Mutating a nanobody against the sulfur reduction protein DsrE

The target was the sulfur reduction protein DsrE from a Thermoproteota archaeon: MKRLVVYLAAPPYTSQLAEIALDICEKALDKGYDVCLFLYMDGVHLPKRGQRPLCLPNAERRLSTLIARGLRVFSCARCAGARGYGSSGYVHGVEVSSIYKLPELLKSGAKLIALGE

The starting nanobody, numbered sequentially like the target, was: QVQLQESGGGLVQAGGSLTLSCAVSGLPFSLYSMGWFRQAPGKEREFVAAITSTGGSTYYTDSVKGRFTISRDNAKNTVFLQMNSLKPEDTAVYYCAADVFGRLGYPNGVKSVDYWGQGTQVTVSS

This is the structural model for those sequences.
Amino acid sequence: MKRLVVYLAAPPYTSQLAEIALDICEKALDKGYDVCLFLYMDGVHLPKRGQRPLCLPNAERRLSTLIARGLRVFSCARCAGARGYGSSGYVHGVEVSSIYKLPELLKSGAKLIALGE
Amino acid sequence: QVQLQESGGGLVQAGGSLTLSCAVSGLPFSLYSMGWFRQAPGKEREFVAAITSTGGSTYYTDSVKGRFTISRDNAKNTVFLQMNSLKPEDTAVYYCAADVFGRLGYPNGVKSVDYWGQGTQVTVSS
């Protein structure tokens, strides 16, 4: 099975990068990839519980739908901790992991798409 | 070189208990989800149990829920399967599995396995 890592270093609701990352994850899931989303820097805000974007598409709800479809989500522990996230601050299915997870995922044969800034 | 070494298999009477261990070397163990699969004669390898890299979540196939417990010791690079109330239907070769993507308890998780152990035989007599 082909593996894809989508790396996101940008928050939801500031630019289109988070929405583009989720679009790529969804399309890759549709094509039968093993898909992982790795969140770094401000990307660690994406799976926060309790988002209320009003007039914008709800990133938390969309992410939870993709997780139910088999998307694996990893959030960088240092980045999350620096921004006040504990284990209970995220939607179900998100794993807080070290940045060293990323090179290990790539060693497993995954392709990388990186989005940030 | 990555090695997964199972131990603790054997012959046990129905209703008995066994503890399987899997010692892992050659990979950064704390970054891998770990699991157990089993294969009975003439059947496909099936998922038994999985545990996330931090130990925060565990997953079990329905037929072993309440009887089997997976655990891990990241300081010793070892994953365990405590098997209680064993039944003849549990007779199989049990395989340790390592998966960096963390999909072992998900549909088609067997295809996500990065490394397999050699297997240990568990035989439950009636």

Every structure and every outcome described here was computed rather than measured.

Variant 1. Honestly, the D114N mutant looked like a big step backward in predicted binding. Asp114, in the binder's CDR3, had formed a salt bridge with the target's Arg3, and with asparagine no reliable complex emerged. The amide keeps the size but drops the charge, so the charge probably mattered.

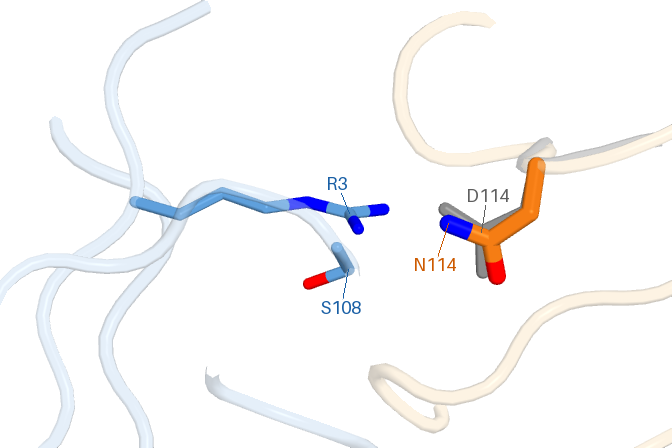
D114N, overlaid on the parent pose near target Arg3 and Ser108, with the old side chain gray, the new one orange and target residues blue. In every panel, a dashed line is a polar contact in that particular model; the text goes by what most predictions agree on, which may be fewer bonds.

Variant 2. As a result of F101G, much of the predicted affinity was lost. Phe101, in CDR3, had nestled against the target's Arg3, Val5, Asp34, Val35, Cys36, Leu105 and Ala110. Glycine gave no dependable docking, presumably because it left this largely hydrophobic patch uncovered and loosened the loop.

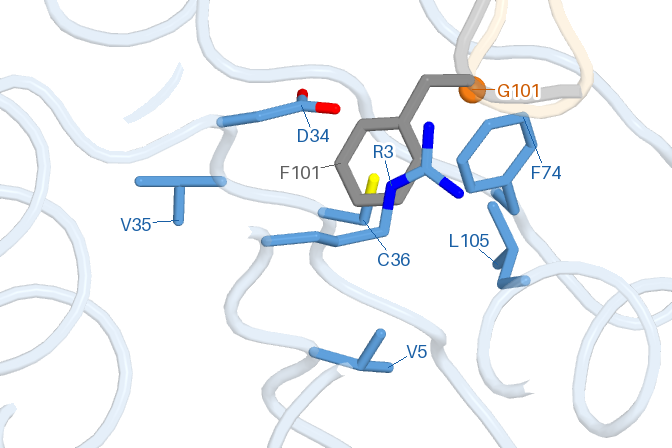
F101G with target Arg3, Val5, Asp34, Cys36 and Leu105.

Variant 3. Within the binder, the L31F/S112I change sharply decreased predicted affinity. Leu31, in CDR1, had rested on the target's Tyr100 and Lys101, with a backbone hydrogen bond to the latter, while Ser112, in CDR3, had hydrogen-bonded to target Arg3. The mutant's placement was uncertain. A bulkier ring or the missing hydroxyl could each have been responsible.

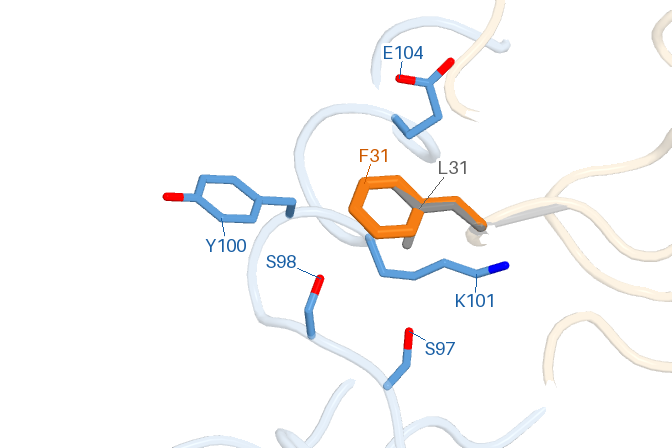
L31F, overlaid on the parent pose near target Tyr100, Lys101 and Glu104.

Variant 4. In the prediction, V100Y rendered the binder far less sticky toward the target. Val100, in CDR3, had sat against Lys101, Glu104 and Leu105 of a target helix, its backbone hydrogen-bonded to that lysine. With tyrosine the binder found no convincing position, which suggested too little room for a large ring.

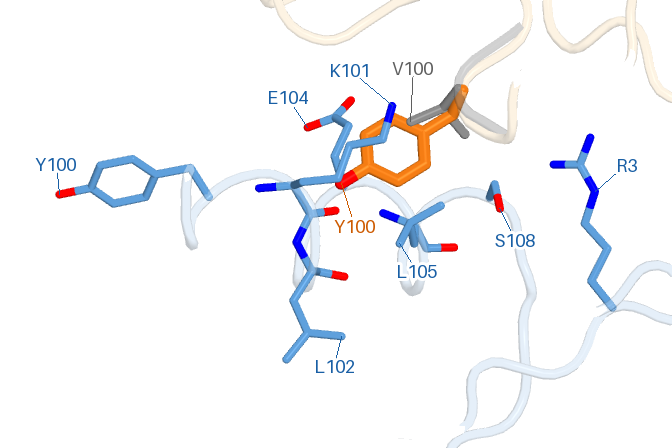
V100Y, overlaid on the parent pose near target Lys101, Glu104 and Leu105.

Variant 5. In this model, L31R/Y32R/D99W/S112Y appeared to leave the binder much worse at binding. Besides replacing Leu31 and Ser112, it removed CDR1 Tyr32, which had hydrogen-bonded to target Glu104, and CDR3 Asp99, which had formed a salt bridge with target Arg3. No trustworthy complex remained. Arginines near target Lys101 or bulky rings near Arg3 may have hurt, but the blame could not be divided.

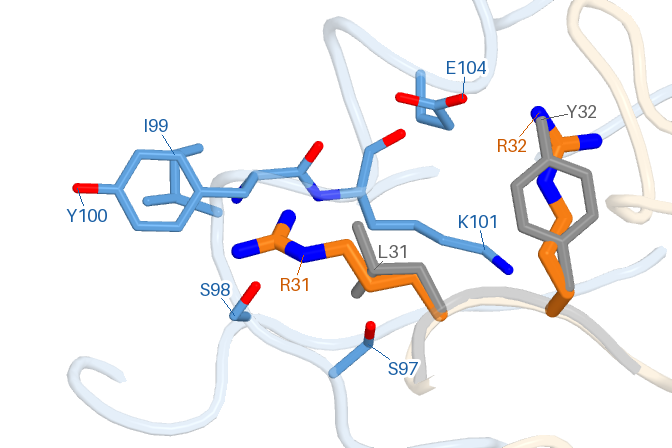
L31R/Y32R, overlaid on the parent pose near target Tyr100, Lys101 and Glu104.

Variant 6. Note that Y32F was expected to weaken the complex greatly. The binder's Tyr32 had both leaned on target Glu104 and hydrogen-bonded to it, and the mutant could not be docked with confidence. Phenylalanine lacks only the hydroxyl, so that hydrogen bond was probably important.

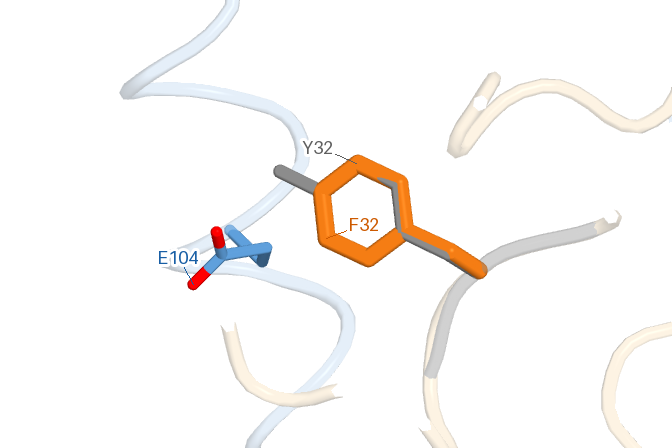
Y32F, overlaid on the parent pose near target Glu104.

Variant 7. Frankly, the R103K mutant looked like a major setback in the model. Arg103, in CDR3, had lain against the target's Asp34 and Arg72, making a salt bridge to Asp34 and a hydrogen bond to the backbone of Gly70. Lysine yielded no reliable arrangement, so positive charge alone apparently could not replace arginine in this parent sequence.

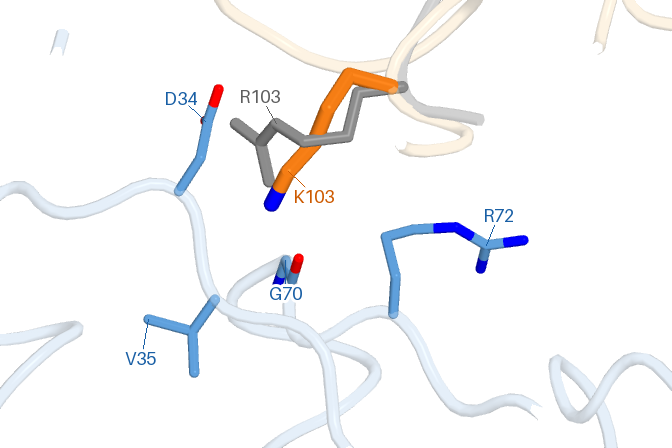
R103K, overlaid on the parent pose near target Asp34, Gly70 and Arg72.

Variant 8. As a result of R103L, predicted affinity fell steeply. Leucine could make neither of the polar links that the binder's Arg103 had made, and the docking was again uncertain. A purely greasy side chain may have been ill suited to the charged surface around target Asp34 and Arg72.

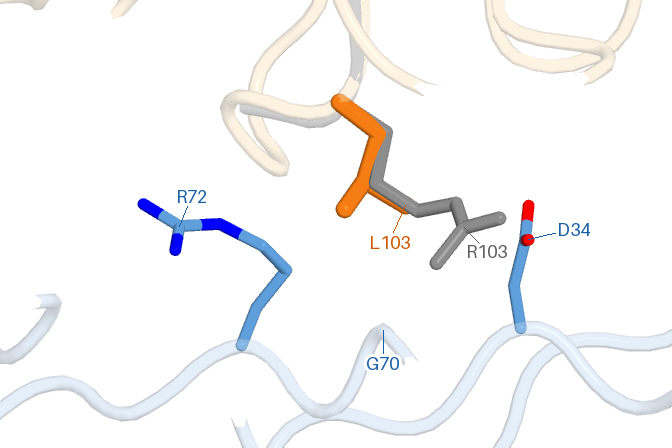
R103L, overlaid on the parent pose near target Asp34, Gly70 and Arg72.

Variant 9. The F101Y/Y106N change greatly decreased the binder's computed affinity. Tyr106, in CDR3, had touched the target's Gly70 and Arg72 and hydrogen-bonded to the arginine. No credible complex formed. Losing that ring, or pushing a hydroxyl into the hydrophobic site of binder Phe101, might explain it, but neither was tested alone.

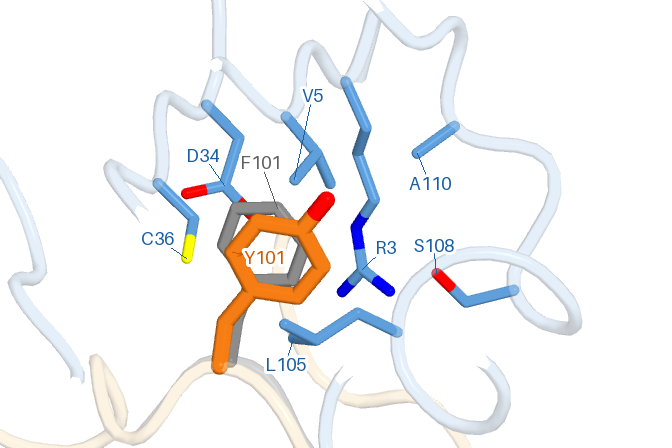
F101Y with target Val5, Cys36, Leu105 and Ala110.

Variant 10. As modelled, Y32F/F101L made the binder much less sticky. It removed the hydroxyl facing target Glu104 and shrank the side chain facing target Cys36 and Leu105, leaving no settled binding mode. Because Y32F alone had done comparable damage, this said little about leucine at binder position 101.

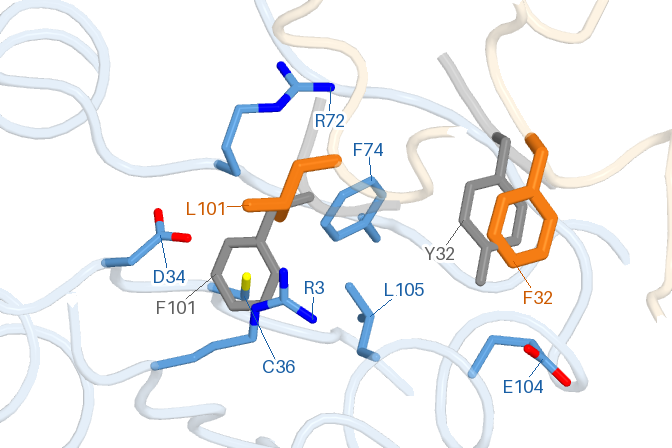
Y32F/F101L with target Cys36, Phe74, Glu104 and Leu105.

Variant 11. In this model, T54S/Y106R appeared to leave the binder better at binding. In CDR2, Thr54 had grazed target Val96, and the serine grazed target Glu95 instead. Arg106 gave up the tyrosine's contacts and brought a like charge close to target Arg72. These contacts did not explain the gain, and neither mutation could be credited alone. This variant became the parent sequence.

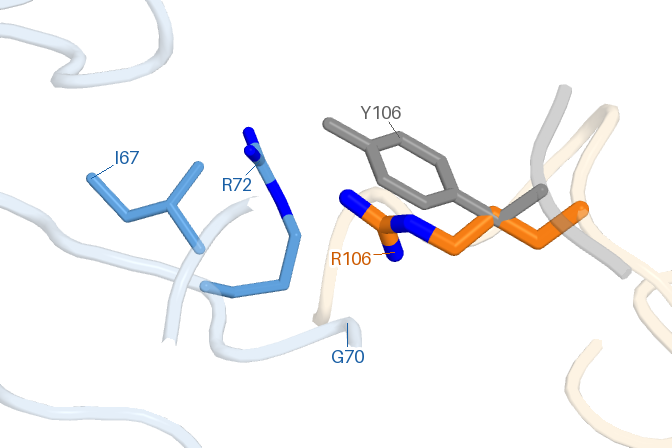
Y106R with target Ile67, Gly70 and Arg72.

Variant 12. Note that V100Y, now in the new parent sequence, was expected to weaken the complex severely. Valine had still fitted against the target's Lys101, Glu104 and Leu105, and tyrosine again left the docking unresolved. The same result in both backgrounds supported the idea of a tight space.

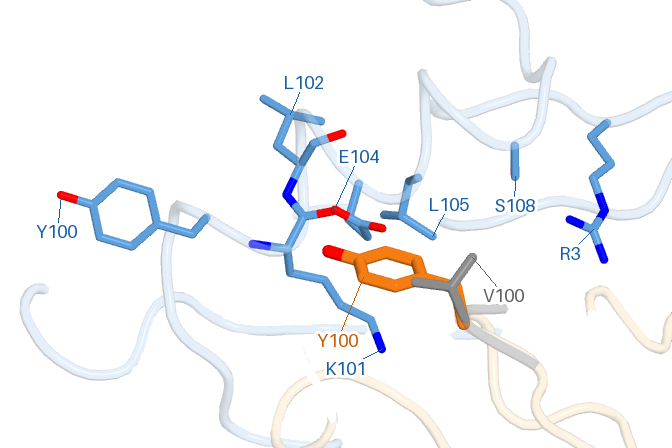
V100Y, overlaid on the parent pose near target Lys101, Glu104 and Leu105.

Variant 13. Honestly, the L31I mutant looked like a step backward in predicted binding. Isoleucine kept the backbone hydrogen bond and the packing with target Lys101, but traded target Tyr100 for Glu104. Elsewhere, binder Phe101 lost touch with target Ala110. Branching closer to the backbone may have shifted how the binder sat.

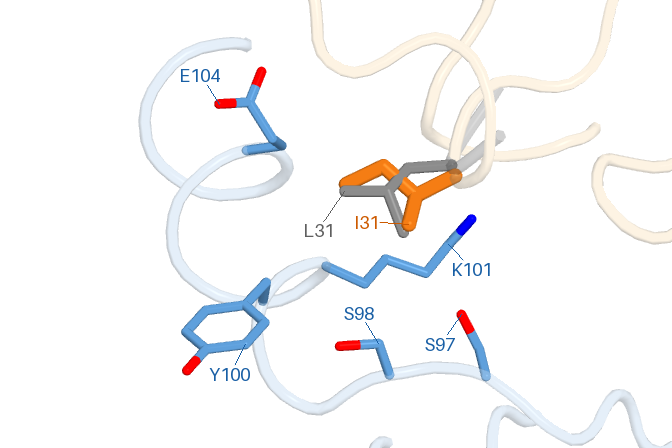
L31I with target Tyr100, Lys101 and Glu104.

Variant 14. As a result of R103N, predicted affinity was gained. Asparagine still lay against target Arg72 but gave up the Asp34 salt bridge, and binder Gly102 lost its backbone hydrogen bond to Arg72. Meanwhile, binder Arg106 took over the hydrogen bond to the backbone of target Gly70. A small, neutral, polar residue perhaps eased the crowding of positive charges, although lysine and leucine had been tried only alongside Tyr106, so the comparison was indirect. This variant became the parent sequence.

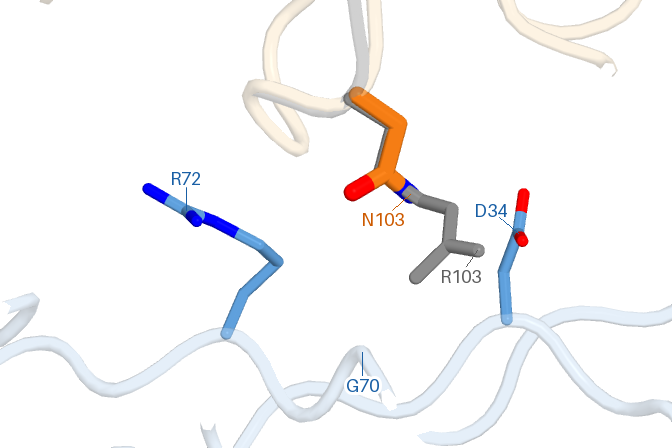
R103N with target Asp34, Gly70 and Arg72.

Variant 15. Within the binder, the P28N/L31W change cut modelled affinity drastically. In CDR1, Pro28 had rested on target Glu104, and Leu31 on target Tyr100 and Lys101. The mutant had no well-defined placement. Losing proline's rigidity or adding tryptophan's bulk could each have disturbed the loop.

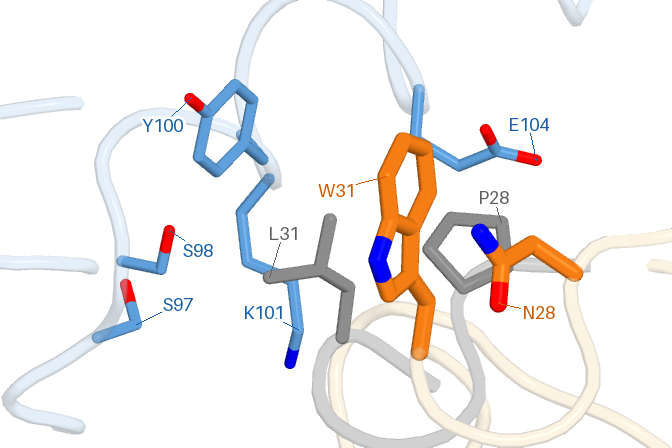
P28N/L31W with target Tyr100, Lys101 and Glu104.

Variant 16. In the prediction, S53E/S57N/G105Y/V113A rendered the binder stickier toward the target. In CDR2, Ser53 had hydrogen-bonded to target Glu95, whereas Glu53 hydrogen-bonded to target Ser97 and formed a salt bridge with target Lys101. The other positions had lacked steady contacts. Now Asn57, also in CDR2, brushed target His92 and Glu95, and in CDR3 Tyr105 brushed target Arg72 while Ala113 stayed clear. Binder Arg106 lost its hydrogen bond to target Gly70. The salt bridge was a plausible source of the gain, but no variant isolated it. All four mutations were kept.

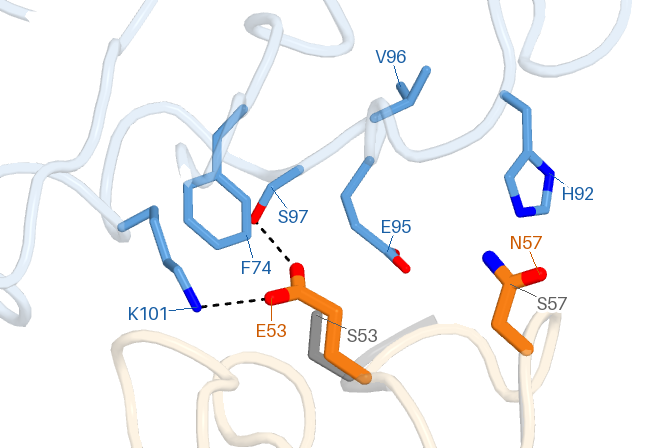
S53E/S57N with target His92, Glu95, Ser97 and Lys101.

That last variant was the best overall, with a confidently modelled interface and predicted binding far better than at the start. It carried S53E/T54S/S57N/R103N/G105Y/Y106R/V113A: QVQLQESGGGLVQAGGSLTLSCAVSGLPFSLYSMGWFRQAPGKEREFVAAITESGGNTYYTDSVKGRFTISRDNAKNTVFLQMNSLKPEDTAVYYCAADVFGNLYRPNGVKSADYWGQGTQVTVSS

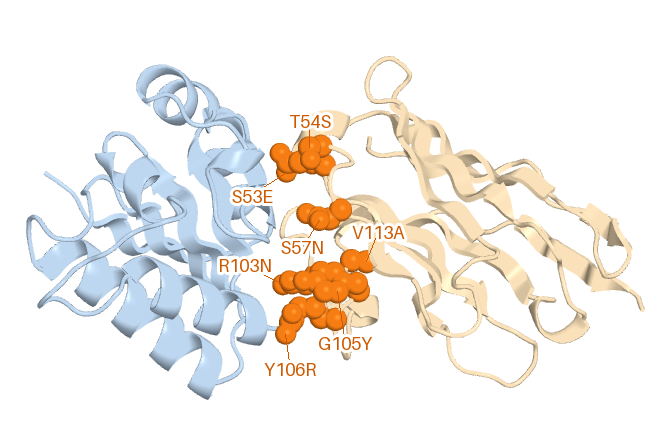
The whole final complex, with the target pale blue, the binder pale orange and side chains that differ from the start as orange spheres.

So what did this target want from a binder? The predictions favored keeping the core intact: Phe101 on the hydrophobic patch around target Val5, Cys36 and Leu105, and compact Val100, Leu31 and Pro28 along the target helix bearing Lys101 and Glu104. They favored the hydroxyl of Tyr32 for target Glu104 and the charge of Asp114 for target Arg3, which binder Asp99 and Ser112 also held.

The predicted gains came around that core. In the final CDR2, Glu53 paired with target Lys101, while Thr52 and Ser54 hydrogen-bonded to target Glu95. In CDR3, neutral Asn103 lay against target Arg72, and Arg106 rested on target Gly70 and hydrogen-bonded to the backbone of target Arg69.

On the binder, the predictions argued against tyrosine at 100, glycine at 101, isoleucine at 31, and lysine or leucine at 103, at least alongside Tyr106. Larger residues at 31 and 112 fared poorly only in combinations, so that warning was softer. Seemingly conservative swaps that removed the hydroxyl at 32 or the charge at 114 were predicted to be very costly.